Engineer: The target is a DUF7768 domain-containing protein from Lachnospiraceae.
Target sequence: MKIIYICSPYHAGSEKILKRNIEYAKELTREILLRGDAAITVHLYMTQCLSEENEKERNIGLTAGMDILRRCDGIIVGEKFGISEGMSKEIRCAKDGNMTIEYRD
Starting nanobody sequence: QVQLVESGGGLVQPGGSLRLSCAASRSISSNSIWGWYRQAPGKERESVASHLPNGSTIYADSVKGRFTISRDNAKNTVYLQMNSLKPEDTAVYYCTTWDIFTSEESWGQGTQVTVSS

Predicted structure:
């Protein structure tokens, strides 16, 4: 069983896009779980505990997420709705660590 | 099945204020987004304000700085404070909830807000 980090968009300026991003993150999480791996979807739980509008809390979440990513066996990158700045940093981190990277669209 | 009941709508002059309330028939999951939508005659329904589980909020650009959404968990109630009202704010206002995990969505019947001289 591998531990796979879920990389997909979250931040949204509208409720419609927020819901869309949440549903996509759940779809990717489901795929990883059904294949027999563990999924780490930090933006589904950290955003329930930390405010995206608070810069300090946003930075805490980003830092913690990167630390979790480095401890994962791989990353799955959901490209369906584009690559955000935060996602680009996570992808770069995974490449620097020679992690297995999977892409979905 | 959750029922949402809006109140506090009415007729108000431009520049005035109203406070909308939305009461839920039972406790709403802490993992739910509460929202206010509005629909003006001949227009599509639009999101006005959202209150996320972590307490953060989303507002439509047209209402930023004038409207404030707030939540009272003890009363299973969400509020929309509407200040500096404009004729363009005239619409039926709907309360909603959306459960993040189950995707269950509930809508109220709406309350009319009319901003007119």
């Amino acid at each position: 069983m591998k531990i796979i980090y879920i990389c997909s968009p979250y931040h949204a300026g509208s409720e419609k896009i927020l819901k869309r991003n949440i549903e996509y993150a759940k779809e990717l999480t489901r795929e990883i779980l059904l294949r027999g791996d563990a999924a780490i979807t930090v933006h589904l739980y950290m955003t329930q505990c930390l405010s995206e509008e608070n810069e300090k809390e946003r930075n805490i979440g980003l830092t913690a997420g990167m630390d979790i990513l480095r401890r994962c066996d791989g990353i799955i990158v959901g490209e369906k709705f584009g690559i955000s700045e935060g996602m680009s940093k996570e992808i770069r981190c995974a490449k620097d660590g020679n992690m297995t990277i999977e892409y979905r669209d | 099945q959750v029922q949402l009941v809006e109140s506090g709508g009415g007729l108000v002059q431009p520049g005035g204020s109203l406070r909308l309330s939305c009461a839920a028939s039972r406790s709403i999951s802490s993992n739910s987004i509460w929202g206010w939508y509005r629909q003006a005659p001949g227009k599509e329904r639009e999101s006005v304000a959202s209150h996320l589980p972590n307490g953060s909020t989303i507002y439509a650009d047209s209402v930023k700085g004038r409207f404030t959404i707030s939540r009272d968990n003890a009363k299973n109630t969400v509020y929309l404070q509407m200040n500096s009202l404009k004729p363009e704010d005239t619409a039926v206002y709907y309360c909603t909830t959306w459960d993040i995990f189950t995707s269950e969505e509930s809508w109220g019947q709406g309350t009319q807000v009319t901003v007119s001289s």

Analyst: Everything we discuss is computed: a structure prediction model supplies both the poses and the verdicts on them, and no assay has tested either.

Engineer: The first design changes S50→R in CDR2 and F101→D in CDR3. How does it fare against the start?

Analyst: Predicted binding is greatly reduced, so the start stays the current lead. There, the binder's S50 hydrogen-bonds to the target's E15 and rests against it, while F101 makes a backbone hydrogen bond to the target's K26. With both mutations the model finds no convincing placement. Arginine is far bulkier than serine and may not fit beside E15, but the pair doesn't show which mutation does the harm.

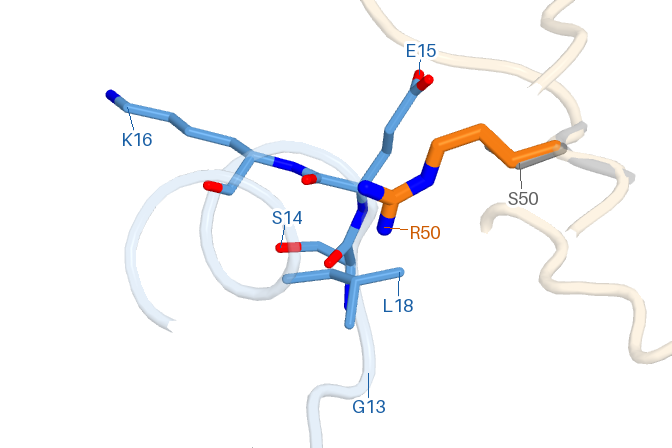
S50→R laid onto the earlier design's pose, with the old side chain gray, the new one orange and target residues G13, S14, E15, K16 and L18 blue. In every panel, a dashed line is a polar contact in that particular model; the text goes by what most predictions agree on, which may be fewer bonds.

Engineer: Next, from the same lead, N31→S in CDR1 and N54→A in CDR2. What happens?

Analyst: This design ranks better and becomes the current lead, carrying both mutations. The contacts don't explain why. N31 had a hydrogen bond to the target's Q48, and S31 hardly meets it. N54 had hydrogen bonds to the backbone of the target's T47 and L50 and touched Q48 and S51 too; A54 keeps only packing against L50. One contact is new: the binder's T57 makes a backbone hydrogen bond to the target's E53. The gain belongs to the pair, since neither mutation is tested alone.

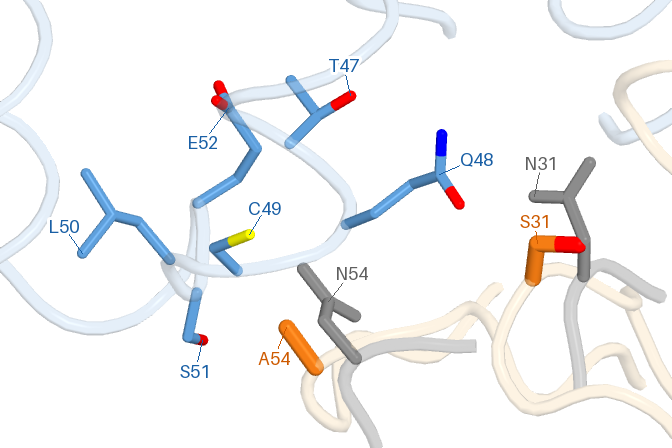
N54→A and N31→S, with target residues T47, Q48, C49, L50, S51 and E52.

Engineer: Then I58→L, also in CDR2. One oily side chain replaces another of the same size.

Analyst: Predicted binding is essentially unchanged, and the current lead stays. I58 packs against the target's S14, and L58 covers both G13 and S14. The binder's S56 gains a hydrogen bond to the target's S51, while S50 loses its packing on E15. The two side chains are similar in size and greasiness, which probably explains the tie.

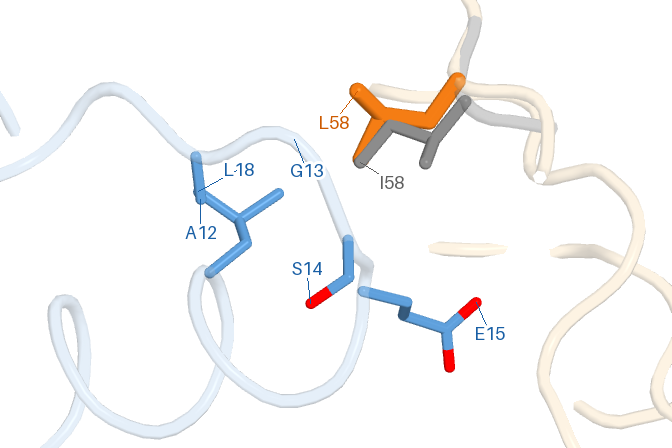
I58→L, with target residues A12, G13, S14, E15 and L18.

Engineer: What about E105→L in CDR3?

Analyst: The modelled interaction gets weaker, so this mutation is not kept. E105 forms a salt bridge with the target's K19, and L105 makes only slight contact there. Leucine has no charge to offer a lysine, which is the likely reason.

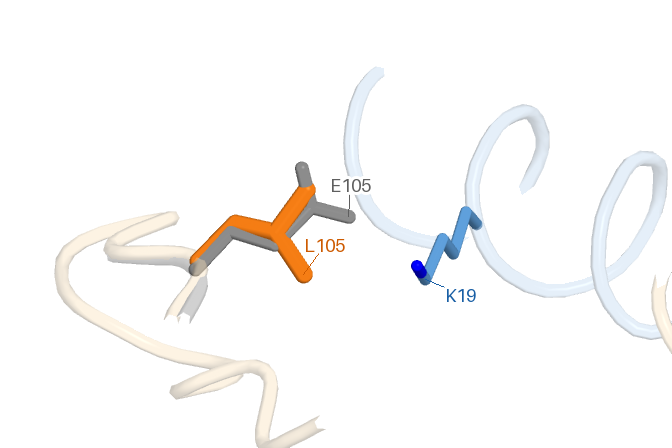
E105→L, with target residue K19.

Engineer: Now two CDR2 mutations together: S56→E and I58→N.

Analyst: This one ranks worse, and the lead is unchanged. The whole pose shifts. In the lead, S56 packs against the target's E53 and I58 against S14. In the new pose, E56 hydrogen-bonds to the target's H11 and N58 to the backbone of G13. The binder's S31, I33 and L52 pick up packing on Q48, L18 and G13, but Y37 and S50 lose their hydrogen bonds to E15. Losing that shared anchor may outweigh the gains, though the pair can't say which mutation moves the binder.

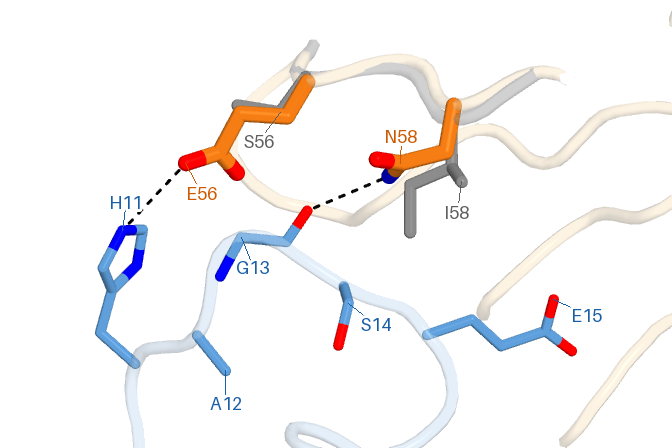
I58→N and S56→E, with the old binder laid onto the new pose and target residues H11, A12, G13, S14 and E15.

Engineer: Back in CDR3, S103→Y puts a large aromatic ring where a small polar side chain was.

Analyst: It is predicted to destabilize the complex severely, and the lead stands. S103 hydrogen-bonds to two target residues of opposite charge, E23 and K26. With Y103 the model can't settle on a pose. This is a single mutation, so the loss is its own; the ring's bulk is the probable problem.

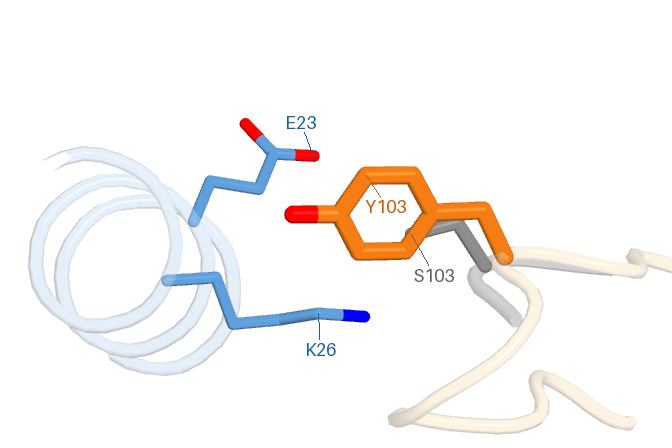
S103→Y, with target residues E23 and K26.

Engineer: I33→A in CDR1 trims an oily side chain. Does that matter?

Analyst: Yes, predicted binding falls sharply, and I33 is retained. That is more than the contacts would suggest, because I33 only grazes the target's E15, L18 and I22. A33 has no lasting contact, S50 loses its packing on E15, and A54 gains some on C49. Isoleucine's greasy bulk may matter here beyond what its light contacts show.

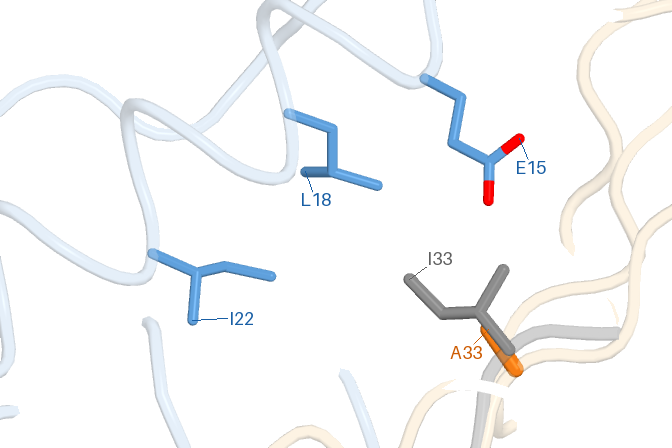
I33→A, with target residues E15, L18 and I22.

Engineer: The next design pairs S56→Y in CDR2 with W98→Q in CDR3.

Analyst: It ranks far worse, and neither mutation is carried forward. S56 packs against the target's E53, while W98 spreads over K19, I22 and E23. With both replaced, no reliable pose remains. Glutamine lacks tryptophan's broad aromatic surface, a plausible cause, but S56→Y could contribute as well.

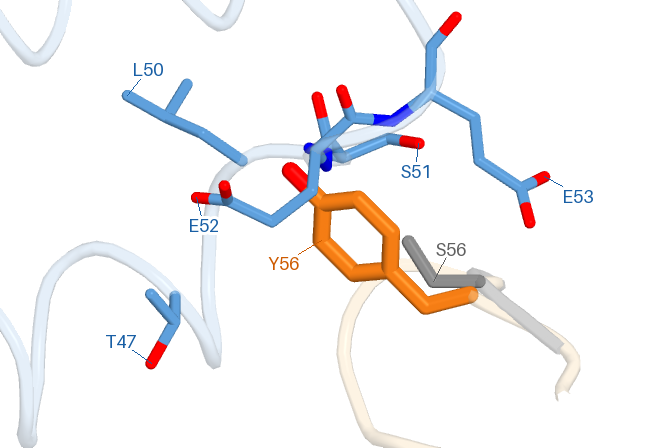
S56→Y laid onto the earlier design's pose, with target residues T47, L50, S51, E52 and E53.

Engineer: And T102→Y, another CDR3 position?

Analyst: The modelled interaction weakens, so T102 stays. The contacts give no reason: threonine and tyrosine alike just brush the target's K26.

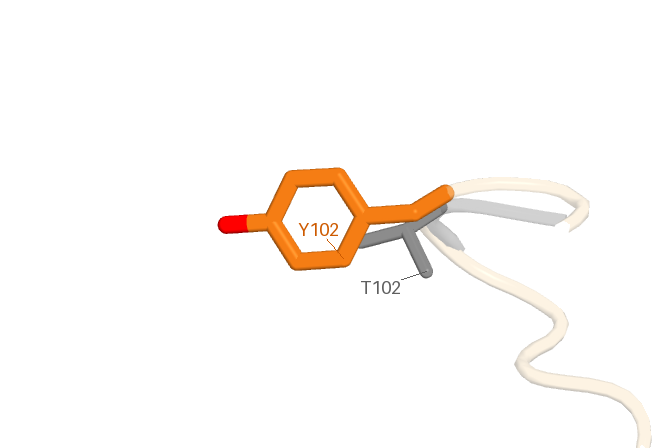
T102→Y, with no target residue close enough to be drawn.

Engineer: Then P53→A and I58→A, both in CDR2, both cutting a side chain down.

Analyst: Predicted binding is much reduced, and the lead keeps both original residues. P53 packs against the target's Q48 and I58 against S14. After the double trim, the model has no trustworthy pose to offer. Alanine offers less surface at each place, which may be the cause, but the two effects can't be separated.

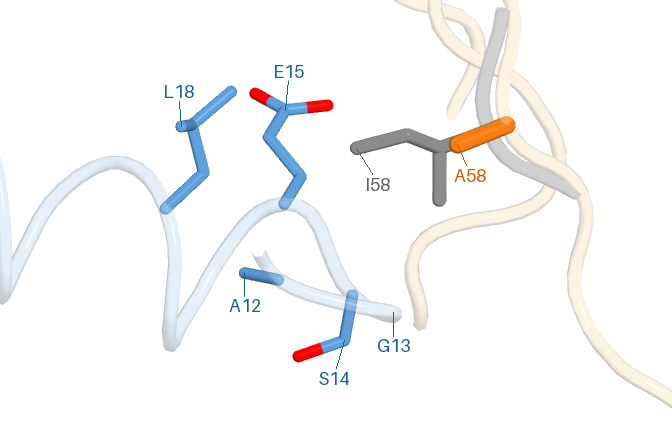
I58→A laid onto the earlier design's pose, with target residues A12, G13, S14, E15 and L18.

Engineer: Here S56→Y comes alone, without the change at W98.

Analyst: It still ranks worse, though not as drastically as the pair did, and S56 remains. Y56 touches the target's E52 and E53, where S56 touched only E53. The extra contact doesn't help in the prediction, perhaps because an aromatic ring gains little beside two acidic residues.

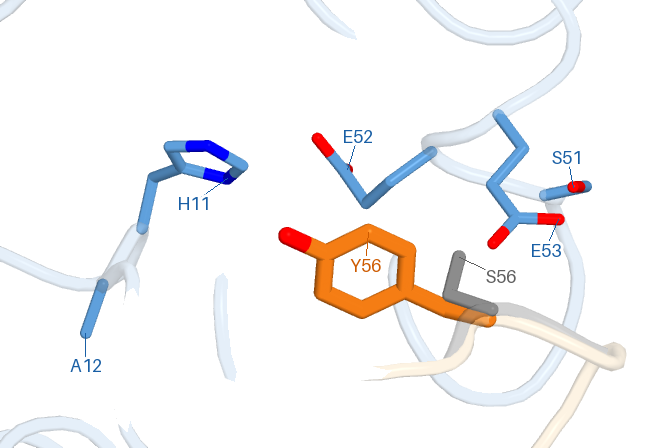
S56→Y, with target residues H11, A12, S51, E52 and E53.

Engineer: S56→D is next. That puts a negative charge near the target's E52 and E53.

Analyst: Even so, the mutation is predicted to stabilize the complex, and this design is the new current lead. D56 hydrogen-bonds to the target's S51 and to the backbone of E52 and E53, and it packs against all three; S56 only packed on E53. The negative charge close to E53 should be a cost, but the added hydrogen bonds probably outweigh it.

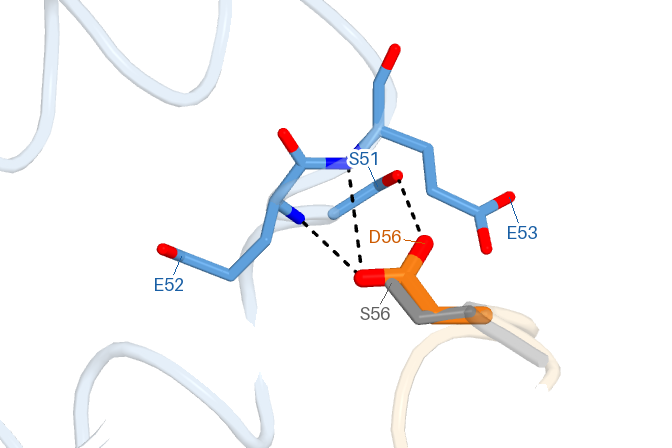
S56→D, with target residues S51, E52 and E53.

Engineer: From that lead, P53→I and D56→E. The charge at 56 stays, on a longer side chain.

Analyst: This ranks far worse, and the lead holds. I53 still packs on the target's Q48, as P53 does. E56 touches only E53 and has none of D56's hydrogen bonds, yet its like charge remains near E53. The extra length may take the acid out of reach of those partners, though P53→I could share the blame.

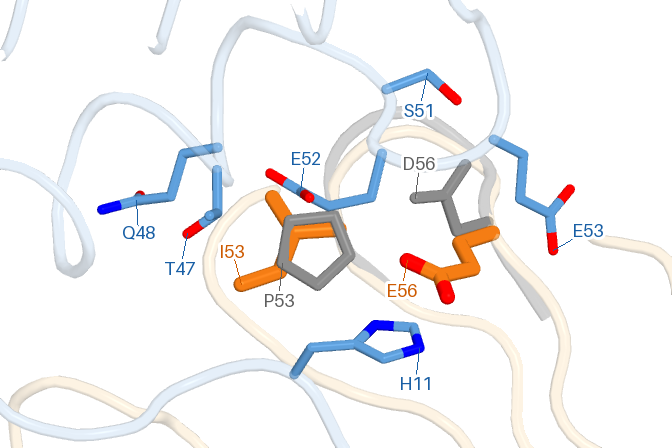
D56→E and P53→I, with target residues H11, T47, Q48, S51, E52 and E53.

Engineer: What if A54→N returns the starting residue, together with S103→R in CDR3?

Analyst: Predicted binding drops steeply, and neither mutation is kept. A54 packs on the target's L50, and S103 hydrogen-bonds to E23 and K26. With N54 and R103, the model commits to no pose. R103 brings bulk and a positive charge close to K26, a likely difficulty, but the design doesn't isolate it from A54→N.

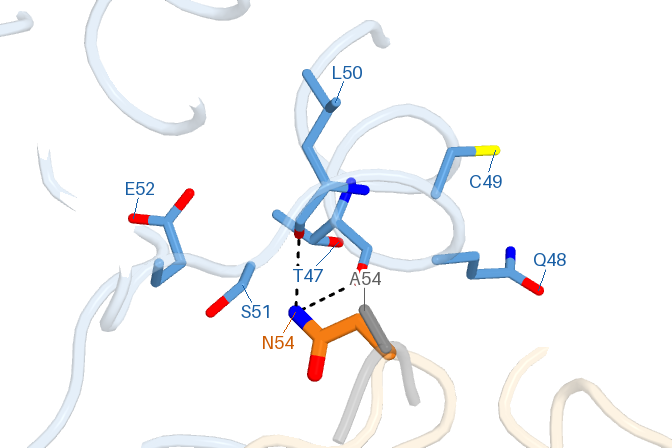
A54→N, with target residues T47, Q48, C49, L50, S51 and E52.

Engineer: Position 54 again, now A54→D, with T57→L alongside it in CDR2.

Analyst: The complex is predicted to be much less stable, and the lead is unchanged. D54 leaves L50 and packs on the target's Q48. L57 loses the backbone hydrogen bond that T57 makes to E53. Nearby, P53 comes off Q48 and D56 off E52. An acid is a poorer match than alanine for oily L50, which may contribute, but the two mutations are not separated.

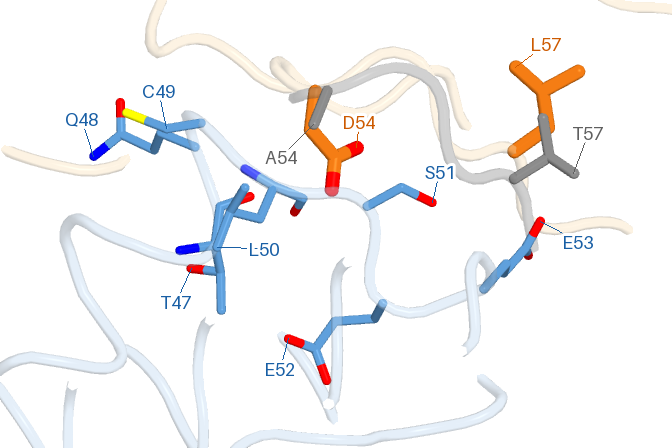
A54→D and T57→L, with target residues T47, Q48, C49, L50, S51, E52 and E53.

Engineer: Now I33→K in CDR1 with Y59→H in CDR2.

Analyst: It ranks far worse, and both original residues stay. I33 lightly touches the target's E15 and L18, and Y59 does the same to G13. The mutated pair leaves no dependable pose. A charged lysine suits the neighborhood of L18 less well than an oily isoleucine, one possible reason, with Y59→H as another.

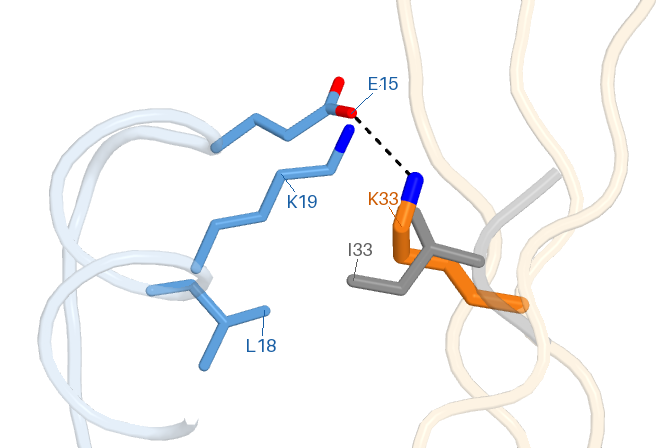
I33→K, with target residues E15, L18 and K19.

Engineer: Last, I28→V in CDR1 and F101→T in CDR3.

Analyst: Predicted binding is improved, and both mutations enter the lead. Residue 28 has no lasting contact with the target before or after. T101 keeps the backbone hydrogen bond to the target's K26 but gives up F101's packing on Q48, while the binder's S31 gains a hydrogen bond to Q48. Less bulk at 101 may make room for that bond, though the pair leaves the credit open.

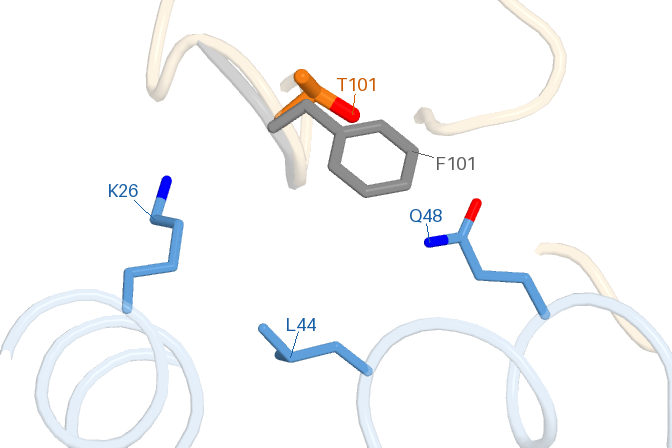
F101→T, with target residues K26, L44 and Q48.

Engineer: So which design finishes on top?

Analyst: That last one. It carries N31→S, N54→A, S56→D, I28→V and F101→T, and it is predicted to bind far better than the start.
Final nanobody sequence: QVQLVESGGGLVQPGGSLRLSCAASRSVSSSSIWGWYRQAPGKERESVASHLPAGDTIYADSVKGRFTISRDNAKNTVYLQMNSLKPEDTAVYYCTTWDITTSEESWGQGTQVTVSS

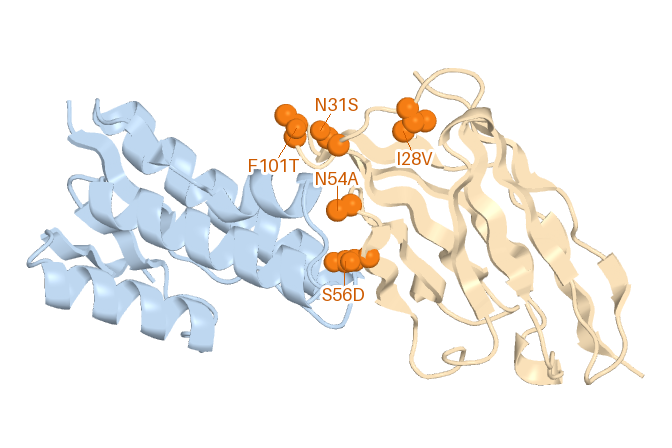
The whole final complex, target pale blue and binder pale orange, with the side chains that differ from the start as orange spheres.

Engineer: What does this target want from a binder?

Analyst: The predictions favor matching each patch in kind. Near the target's K19, they favor an acid at 105. Near E23 and K26, they favor a small polar residue at 103: tyrosine alone fails there, and arginine fails in a pair. At 56, aspartate does best, reaching S51 and the backbone of E52 and E53. Tyrosine is worse there, and glutamate appears only in losing pairs.

Oily bulk is favored at 33, even with light contact. At 58, isoleucine and leucine are equivalent, while asparagine and alanine lose, but only in pairs. W98 over K19, I22 and E23, P53 on Q48, and S50 with Y37 at E15 look worth keeping. That advice is more tentative, because 98, 53 and 50 are changed only in pairs and Y37 never is. Alanine at 54 and threonine at 101 also arrive in winning pairs, so their own shares are unknown.

What to avoid is bulk at 103, lost charge at 105 and trimming at 33. Contact counting is a poor guide too: N31→S with N54→A gives up contacts and still ranks better.